A binder for this site had to solve two chemical problems at once. The target, a DUF4754 domain-containing protein from Enterobacterales, presented a largely helical surface on which charged and amide side chains, which need polar partners when buried, lay beside exposed aromatic rings, which favor being shielded from water.

Target sequence: MSTLFIEAFNALLQRYHFAVSGGFTREEQARFTLQKGLESAVVVAYSCEDTDSAVELQKHVKELIDGNAIPQPI

The starting binder was a nanobody of 118 residues: EVKLVESGGGLVQPGGSLRLSCAASGFTISSYYMGWYRQTPGKQRDLVADINTRGSTYYGDSVKGRFTISRDNTKNTVYLQMNSLKPEDTAVYYCAALNSRDYSKVYWGQGTQVTVSS

Here is the predicted structure of the unmutated complex.
Amino acid sequence: MSTLFIEAFNALLQRYHFAVSGGFTREEQARFTLQKGLESAVVVAYSCEDTDSAVELQKHVKELIDGNAIPQPI
Amino acid sequence: EVKLVESGGGLVQPGGSLRLSCAASGFTISSYYMGWYRQTPGKQRDLVADINTRGSTYYGDSVKGRFTISRDNTKNTVYLQMNSLKPEDTAVYYCAALNSRDYSKVYWGQGTQVTVSS
Repeated sequence: MSTLFIEAFNALLQRYHFAVSGGFTREEQARFTLQKGLESAVVVAYSCEDTDSAVELQKHVKELIDGNAIPQPI
Repeated sequence: EVKLVESGGGLVQPGGSLRLSCAASGFTISSYYMGWYRQTPGKQRDLVADINTRGSTYYGDSVKGRFTISRDNTKNTVYLQMNSLKPEDTAVYYCAALNSRDYSKVYWGQGTQVTVSS
């Protein structure tokens, strides 16, 4: 992924972890928020013609929809 | 021992300003994401602002344009400048820290009360 989308990805993960820490947000709600943020990043990546970043982000979106583990920061 | 201590809360009239401070000890904030959250009784905590290790900021929609997060790595402290305060800003404000290279643990302060009332 290009640097712009790496930073966006890591920022979305940071917000997920803040949201679930201390029990302030249910994990399912925080997961859905993360999914929607990544979906928006996919749209932006395609609009920038950064297809490689868009495809990589879309893989993470699919993993979240499938209920798999939260990805690690890059 | 990692510790975050918020200060600067209090009672202020609508339209007023406050500056919150979050002093960190037991670690250096330079490699940490820092943030402010707030909680109203009976509600979940809301994101107010966060700031990454490079100084890039993000704000919740309800505070954008009125609040400013900043960091001073030499004082190991994060600030929240709160302008044009409204009764809706009344909450306990919490400081949070996350290591930018290890997302396994979030550290929280104990909170500082902000009350906006005429």

Every structure and binding effect described here was computed rather than measured. Residues are numbered sequentially along each chain, not by an antibody scheme.

The site ran from target Glu7 through Gln14, Arg15, His17 and Phe18 to a loop carrying Phe24, with Pro73 nearby. The nanobody approached it with its three binding loops, CDR1 to CDR3, and part of its framework.

## Candidate 1: Tyr103Phe

In CDR3, binder Tyr103 hydrogen-bonded to the backbone of target Asn10 and lay against Leu13, Gln14, His17 and Pro73. Edited by Tyr103Phe, the binder was predicted to bind more strongly, and it became the running best. The ring kept its packing, and although the Asn10 bond was lost, the residue's backbone now bonded to His17. The hydroxyl was apparently dispensable here.

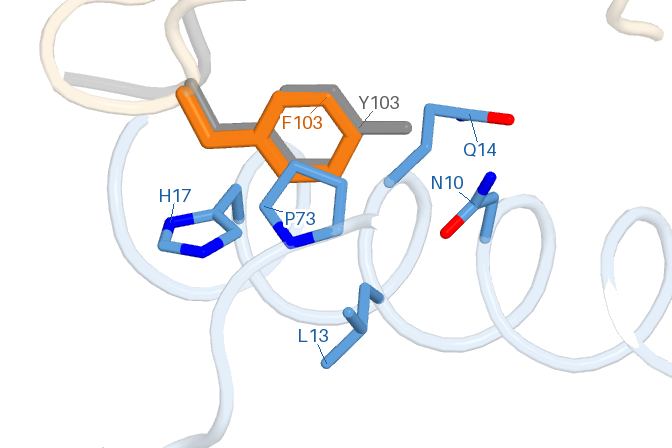
Tyr103Phe, with the old side chain gray, the new one orange, and target Asn10, Leu13, Gln14, His17 and Pro73 blue. These views use one predicted model apiece and draw its polar contacts as dashes; the discussion ignores those that don't recur across predictions.

## Candidate 2: Tyr33Arg

Binder Tyr33, in CDR1, rested on target Gln14. Following Tyr33Arg, the target was predicted to be bound far worse than by the running best. No reliable pose emerged, so the contacts could not explain why a flexible cation fared poorly in this background.

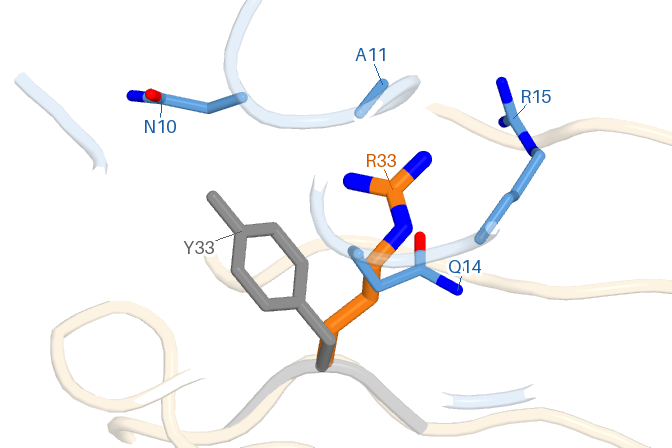
Tyr33Arg overlaid on the earlier pose, with target Asn10, Ala11, Gln14 and Arg15.

## Candidate 3: Gly35Thr

Gly35 of CDR1 only grazed target Phe18. When Gly35Thr was made, predicted recognition deteriorated sharply, and the binder could not be placed with confidence. A branched side chain may not have fitted where glycine had only a hydrogen.

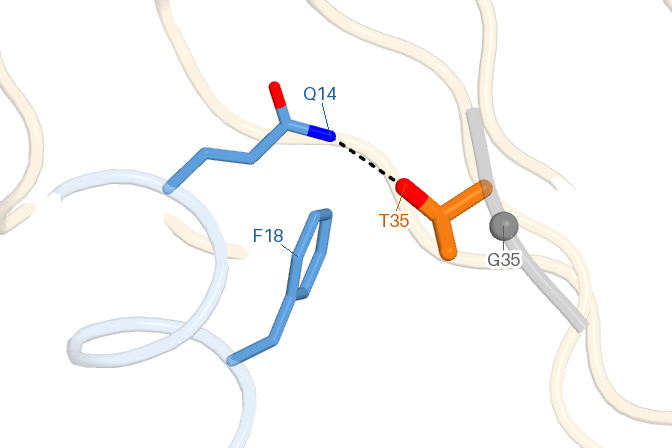
Gly35Thr with target Gln14 and Phe18.

## Candidate 4: Val106Phe

Val106 of CDR3 nestled among target His17, Phe18 and Ser21. The Val106Phe variant was modelled as engaging the target far less strongly than the running best did. Its pose was uncertain, but a phenyl ring was plausibly too large for a space that suited valine.

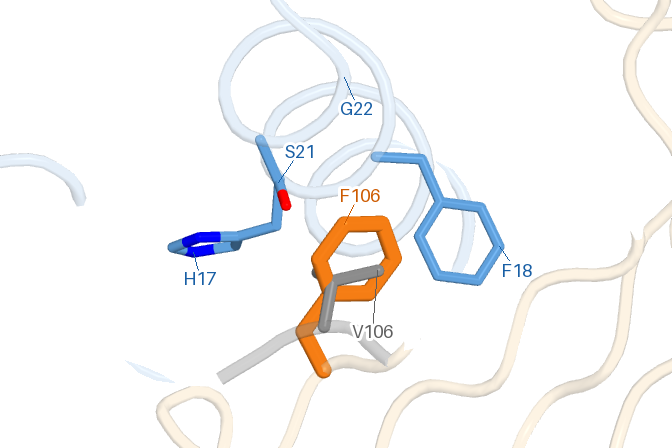
Val106Phe overlaid on the earlier pose, with target His17, Phe18, Ser21 and Gly22.

## Candidate 5: Gly35Asp

Gly35Asp put a carboxylate where the binder's glycine had brushed target Phe18. Predicted binding afterward was much weaker, with no dependable pose. Crowding was again a likely cause, perhaps compounded by the cost of stripping water from a charge.

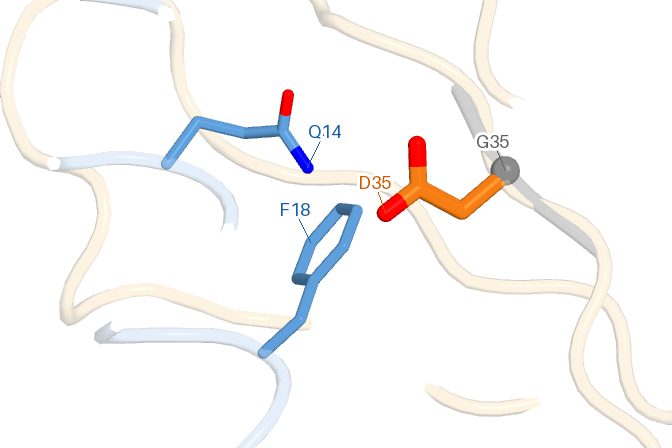
Gly35Asp overlaid on the earlier pose, with target Gln14 and Phe18.

## Candidate 6: Leu98Ile

Leu98 of CDR3 leaned on target Gln14 and Phe18. With Leu98Ile, computed affinity rose, and the substitution was carried forward. Isoleucine kept both contacts and reached His17 as well. Moving the branch toward the backbone probably improved the fit without adding volume.

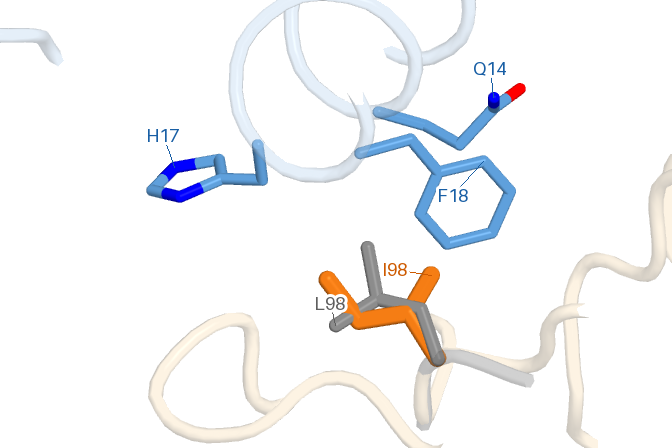
Leu98Ile with target Gln14, His17 and Phe18.

## Candidate 7: Met34Phe

Met34 of CDR1 had no persistent contact with the target. Edited by Met34Phe, the binder was expected to bind more strongly, and it became the running best. The new residue only skimmed target Phe18, too little to explain the gain. This position usually faces the nanobody's core, so the effect may have been indirect.

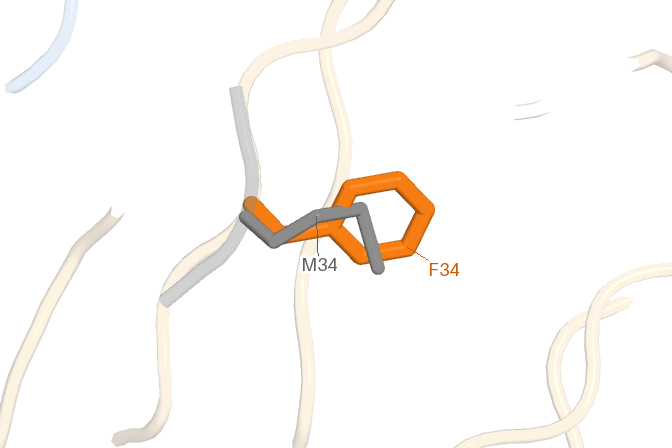
Met34Phe, with no target residue close enough to draw.

## Candidate 8: Asp50Trp, Arg54His, Asp102Leu, Val106Tyr

In CDR2, Asp50 hydrogen-bonded to target Gln14 and formed a salt bridge with Arg15, while Arg54 paired with target Glu7. In CDR3, Asp102 had no steady partner and Val106 met target His17, Phe18 and Ser21. Following all four substitutions, predicted binding was far worse than for the running best, and the pose was unresolved. Lost charge pairs or crowding at binder position 106 could have been responsible.

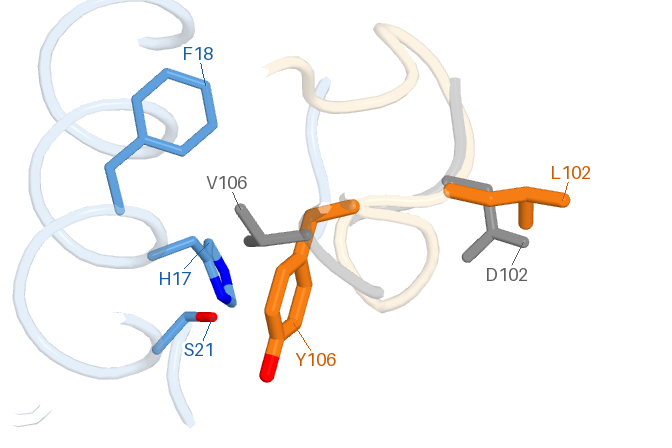
Val106Tyr and Asp102Leu overlaid on the earlier pose, with target His17, Phe18 and Ser21.

## Candidate 9: Phe103Glu

Binder Phe103 covered target Leu13, Gln14, His17 and Pro73. Once Phe103Glu was made, modelled recognition deteriorated greatly. No trustworthy pose was found; a carboxylate was presumably a poor replacement for a broad ring against this partly nonpolar patch.

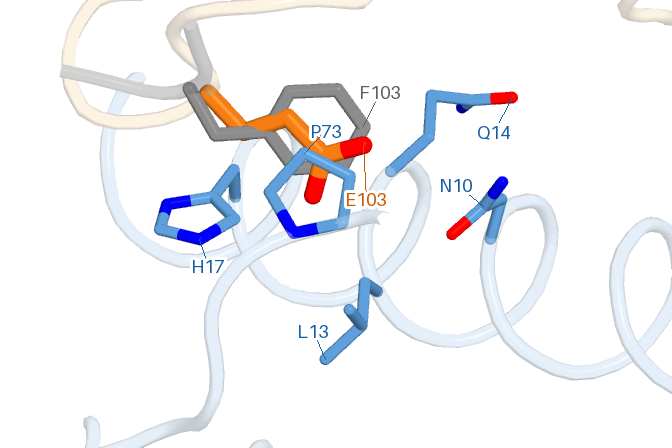
Phe103Glu overlaid on the earlier pose, with target Asn10, Leu13, Gln14, His17 and Pro73.

## Candidate 10: Tyr33Ser, Thr53Val, Ile98Gly, Ser100Val

In the running best, Tyr33 lay on target Asn10 and Gln14, and Ile98 on target His17 and Phe18. Binder Ser100 grazed target Pro73, while Thr53 of CDR2 made no lasting contact. The variant was predicted to engage the target far less strongly than the running best did.

Binder Ser33 retained only Gln14, Gly98 and Val100 made glancing contacts, and Val53 stayed clear. Framework Tyr37 also lost target Phe24. Shrinking two packing side chains probably hollowed the interface, though neither change was tested alone.

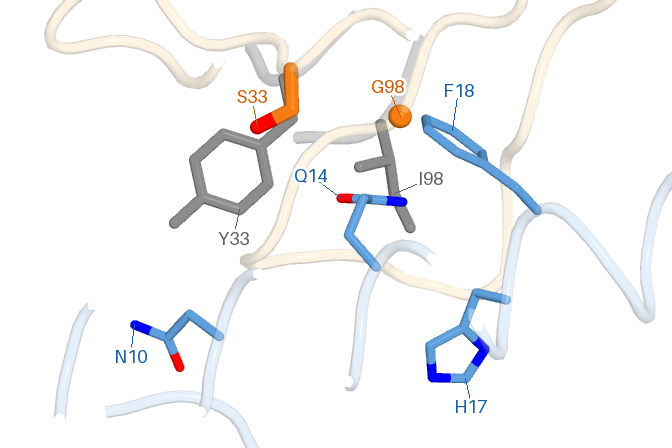
Tyr33Ser and Ile98Gly with target Asn10, Gln14, His17 and Phe18.

## Candidate 11: Ala96Leu

Ala96 of CDR3 sat against target Phe18. Computed binding after Ala96Leu was much weaker. Leucine still met Phe18, but its surroundings shifted. Binder Tyr33 left target Asn10 and gained Phe18, binder Tyr37 gained Ser21 and a hydrogen bond to the Phe18 backbone, and both Tyr37 and binder Arg45 lost target Phe24. The extra bulk seemed to have pushed the partners into a poorer arrangement.

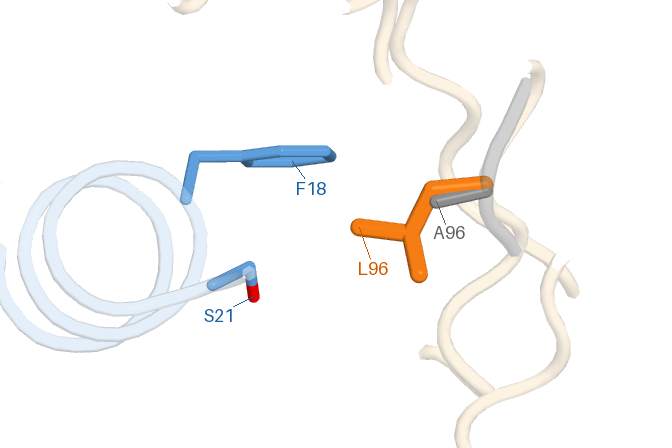
Ala96Leu, with the old binder overlaid on the new pose, beside target Phe18 and Ser21.

## Candidate 12: Thr57Ala

Thr57 of CDR2 had no regular target partner. With Thr57Ala, predicted affinity stayed about where it was, and the running best was unchanged. Alanine likewise made no steady contact, consistent with a position outside the interface.

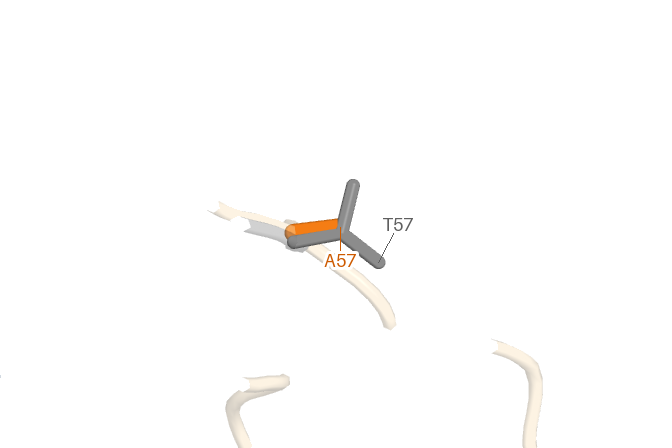
Thr57Ala, with no target residue near enough to show.

## Candidate 13: Asp50His, Ser56Lys, Asp102Phe, Phe103Trp

Binder Asp50 held target Gln14 and Arg15, Ser56 brushed target Glu7, and Asp102 lacked a stable contact. Binder Phe103 occupied the patch around target Leu13 and His17. So edited, the binder was predicted to bind far less strongly, with no convincing pose. Losing the Arg15 salt bridge and enlarging the ring were both plausible causes, but they could not be separated.

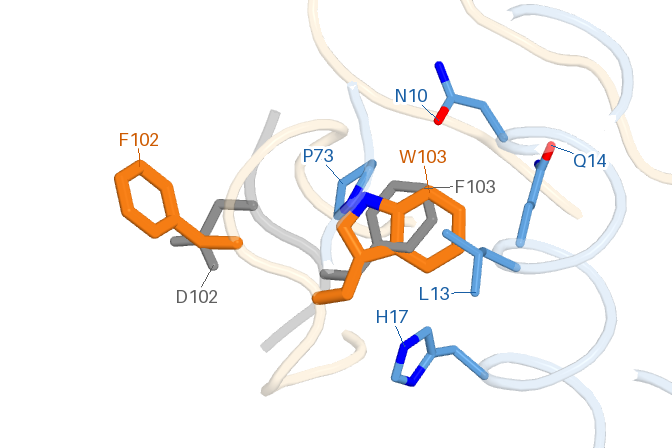
Phe103Trp and Asp102Phe with target Asn10, Leu13, Gln14, His17 and Pro73.

## Candidate 14: Asn52Arg

Asn52 of CDR2 lightly touched target Glu7. Following Asn52Arg, the target was expected to be bound worse than by the running best. Arginine reached target Ala11 and hydrogen-bonded to Gln14, but it also came close to target Arg15. Repulsion between the like charges probably outweighed the new contacts.

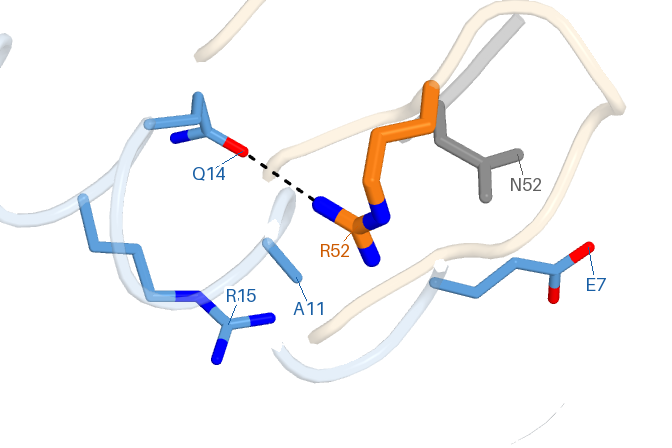
Asn52Arg with target Glu7, Ala11, Gln14 and Arg15.

## Candidate 15: Ser100Val

Ser100 of CDR3 just reached target Pro73. When Ser100Val was made alone, predicted recognition deteriorated. Valine touched Pro73 just as faintly, while binder Tyr33 lost target Asn10. The local contacts offered no explanation, although a small shift of the loops was possible.

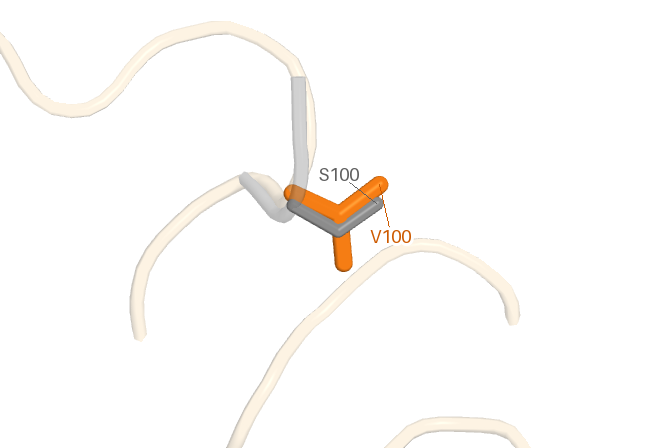
Ser100Val, with no target residue close enough to draw.

## Candidate 16: Tyr33Gly, Asn52Asp, Arg54Ser, Val106Ile

Binder Tyr33 rested on target Asn10 and Gln14, Asn52 grazed target Glu7, Arg54 paired with that glutamate, and Val106 met target His17, Phe18 and Ser21. In the model, this variant engaged the target far less strongly than the running best did.

Binder Ile106 preserved valine's contacts and Asp50 gained packing against target Arg15, but Gly33, Asp52 and Ser54 scarcely reached the target. The missing ring and Glu7 salt bridge were the likeliest costs.

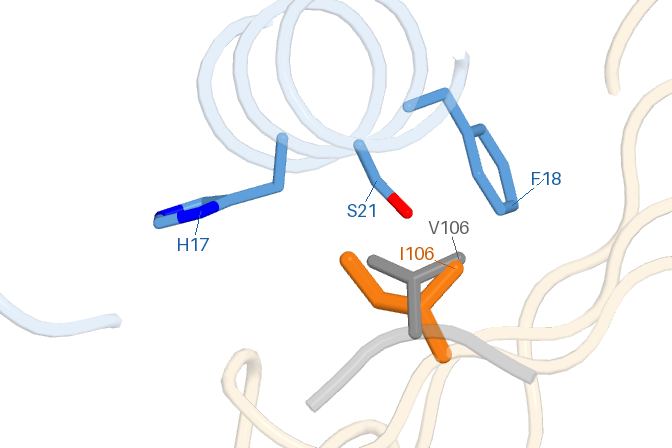
Val106Ile with target His17, Phe18 and Ser21.

## Candidate 17: Arg54Lys

Binder Arg54 formed a salt bridge with target Glu7. Predicted binding after Arg54Lys was about the same, and the running best kept arginine. Lysine preserved the bridge, suggesting that charge mattered more here than side-chain shape.

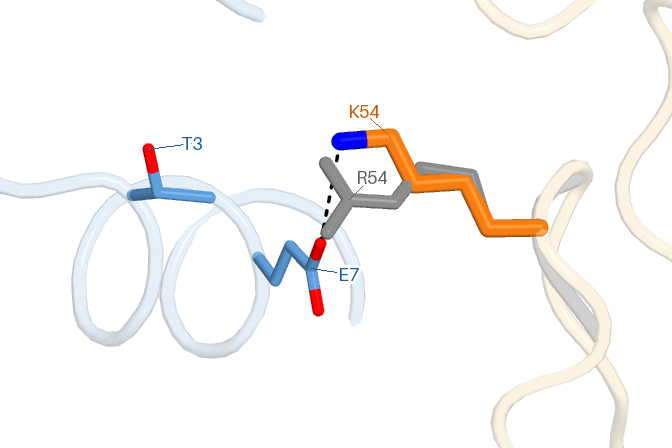
Arg54Lys with target Thr3 and Glu7.

## Candidate 18: Ser31Asp, Tyr33Arg, Thr57Ala, Phe103Tyr

Binder Ser31, in CDR1, and Thr57 had no steady contacts. Tyr33 lay on target Asn10 and Gln14, and Phe103 on target Leu13, Gln14, His17 and Pro73. With these four substitutions, computed affinity rose, and all were carried forward.

Binder Arg33 formed a salt bridge with target Glu7, lay along Asn10 and hydrogen-bonded to Gln14, while binder Asn52 gained a hydrogen bond to Glu7. Tyr103 recovered its bond to the Asn10 backbone and kept the packing and the backbone bond to His17. Asp31 and Ala57 found no steady partners.

The richer polar network may explain the gain, but no single substitution could be credited. Tyr33Arg alone had fared very badly in an earlier background, so its effect apparently depended on the surrounding sequence.

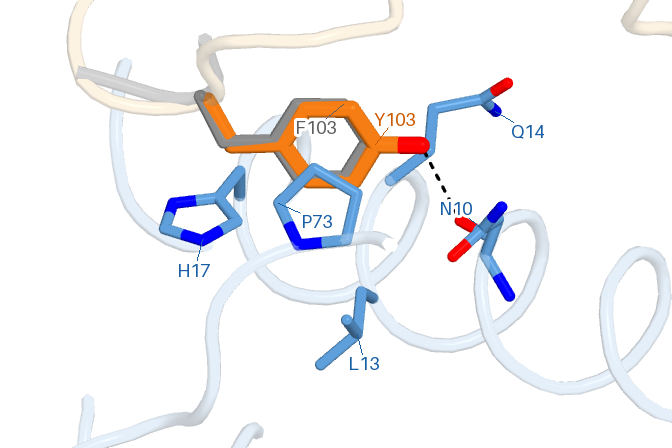
Phe103Tyr with target Asn10, Leu13, Gln14, His17 and Pro73.

## Candidate 19: Gly35Tyr

Binder Gly35 still lay just within reach of target Phe18. Edited by Gly35Tyr, the binder was predicted to bind far less strongly and could not be reliably positioned. Threonine, aspartate and tyrosine had all fared alike, which pointed to a lack of room or a backbone that needed glycine.

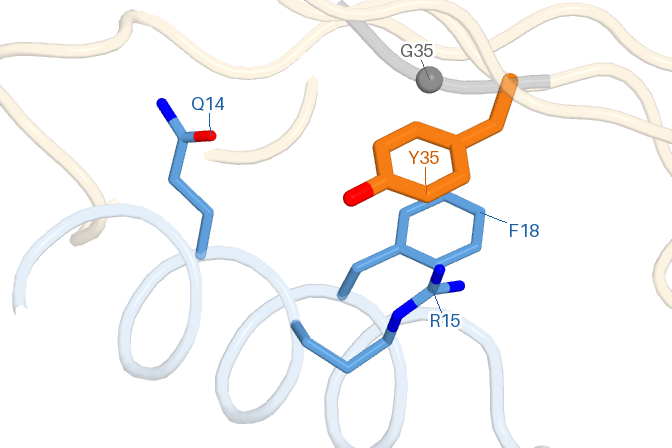
Gly35Tyr with target Gln14, Arg15 and Phe18.

## The resulting design

Candidate 18 was the overall best: EVKLVESGGGLVQPGGSLRLSCAASGFTISDYRFGWYRQTPGKQRDLVADINTRGSAYYGDSVKGRFTISRDNTKNTVYLQMNSLKPEDTAVYYCAAINSRDYSKVYWGQGTQVTVSS

It differed from the start by Ser31Asp, Tyr33Arg, Met34Phe, Thr57Ala and Leu98Ile, position 103 having returned to tyrosine. Its predicted binding was far better than that of the starting design, and its interface was modelled with confidence.

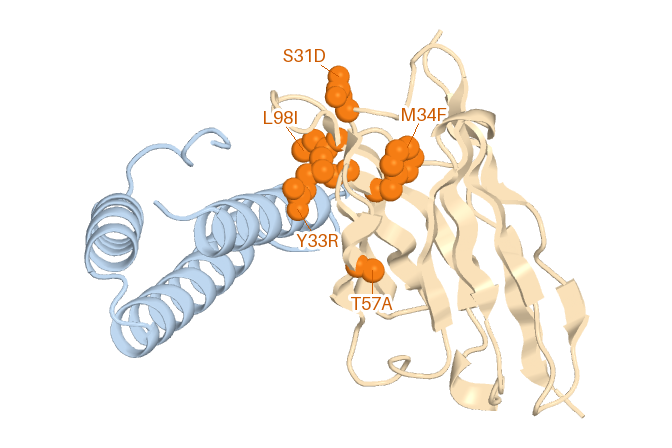
The final complex, with the target pale blue, the binder pale orange and the side chains that differ from the start as orange spheres.

The predictions favored compact nonpolar side chains around target His17 and Phe18: Ala96, Ile98 and Val106, with glycine at binder position 35 and phenylalanine beside it at 34. Binder position 103 was best served by phenylalanine or tyrosine against target Leu13, Gln14, His17 and Pro73. Framework Tyr37, Gln44, Arg45 and Trp108 together covered target Phe18 and Phe24, though they were never varied.

On the polar side, the favored designs matched charges, with binder Asp50 facing target Arg15 and a cation facing target Glu7. Arginine or lysine at 54 supplied that cation in earlier designs, and Arg33 did so in the final combination. The predictions argued against added bulk at binder positions 35 and 96, aromatic rings at 106, a carboxylate at 103, valine at 100 and a positive charge beside target Arg15. They also disfavored combinations that stripped away the side chains at 33 or 98.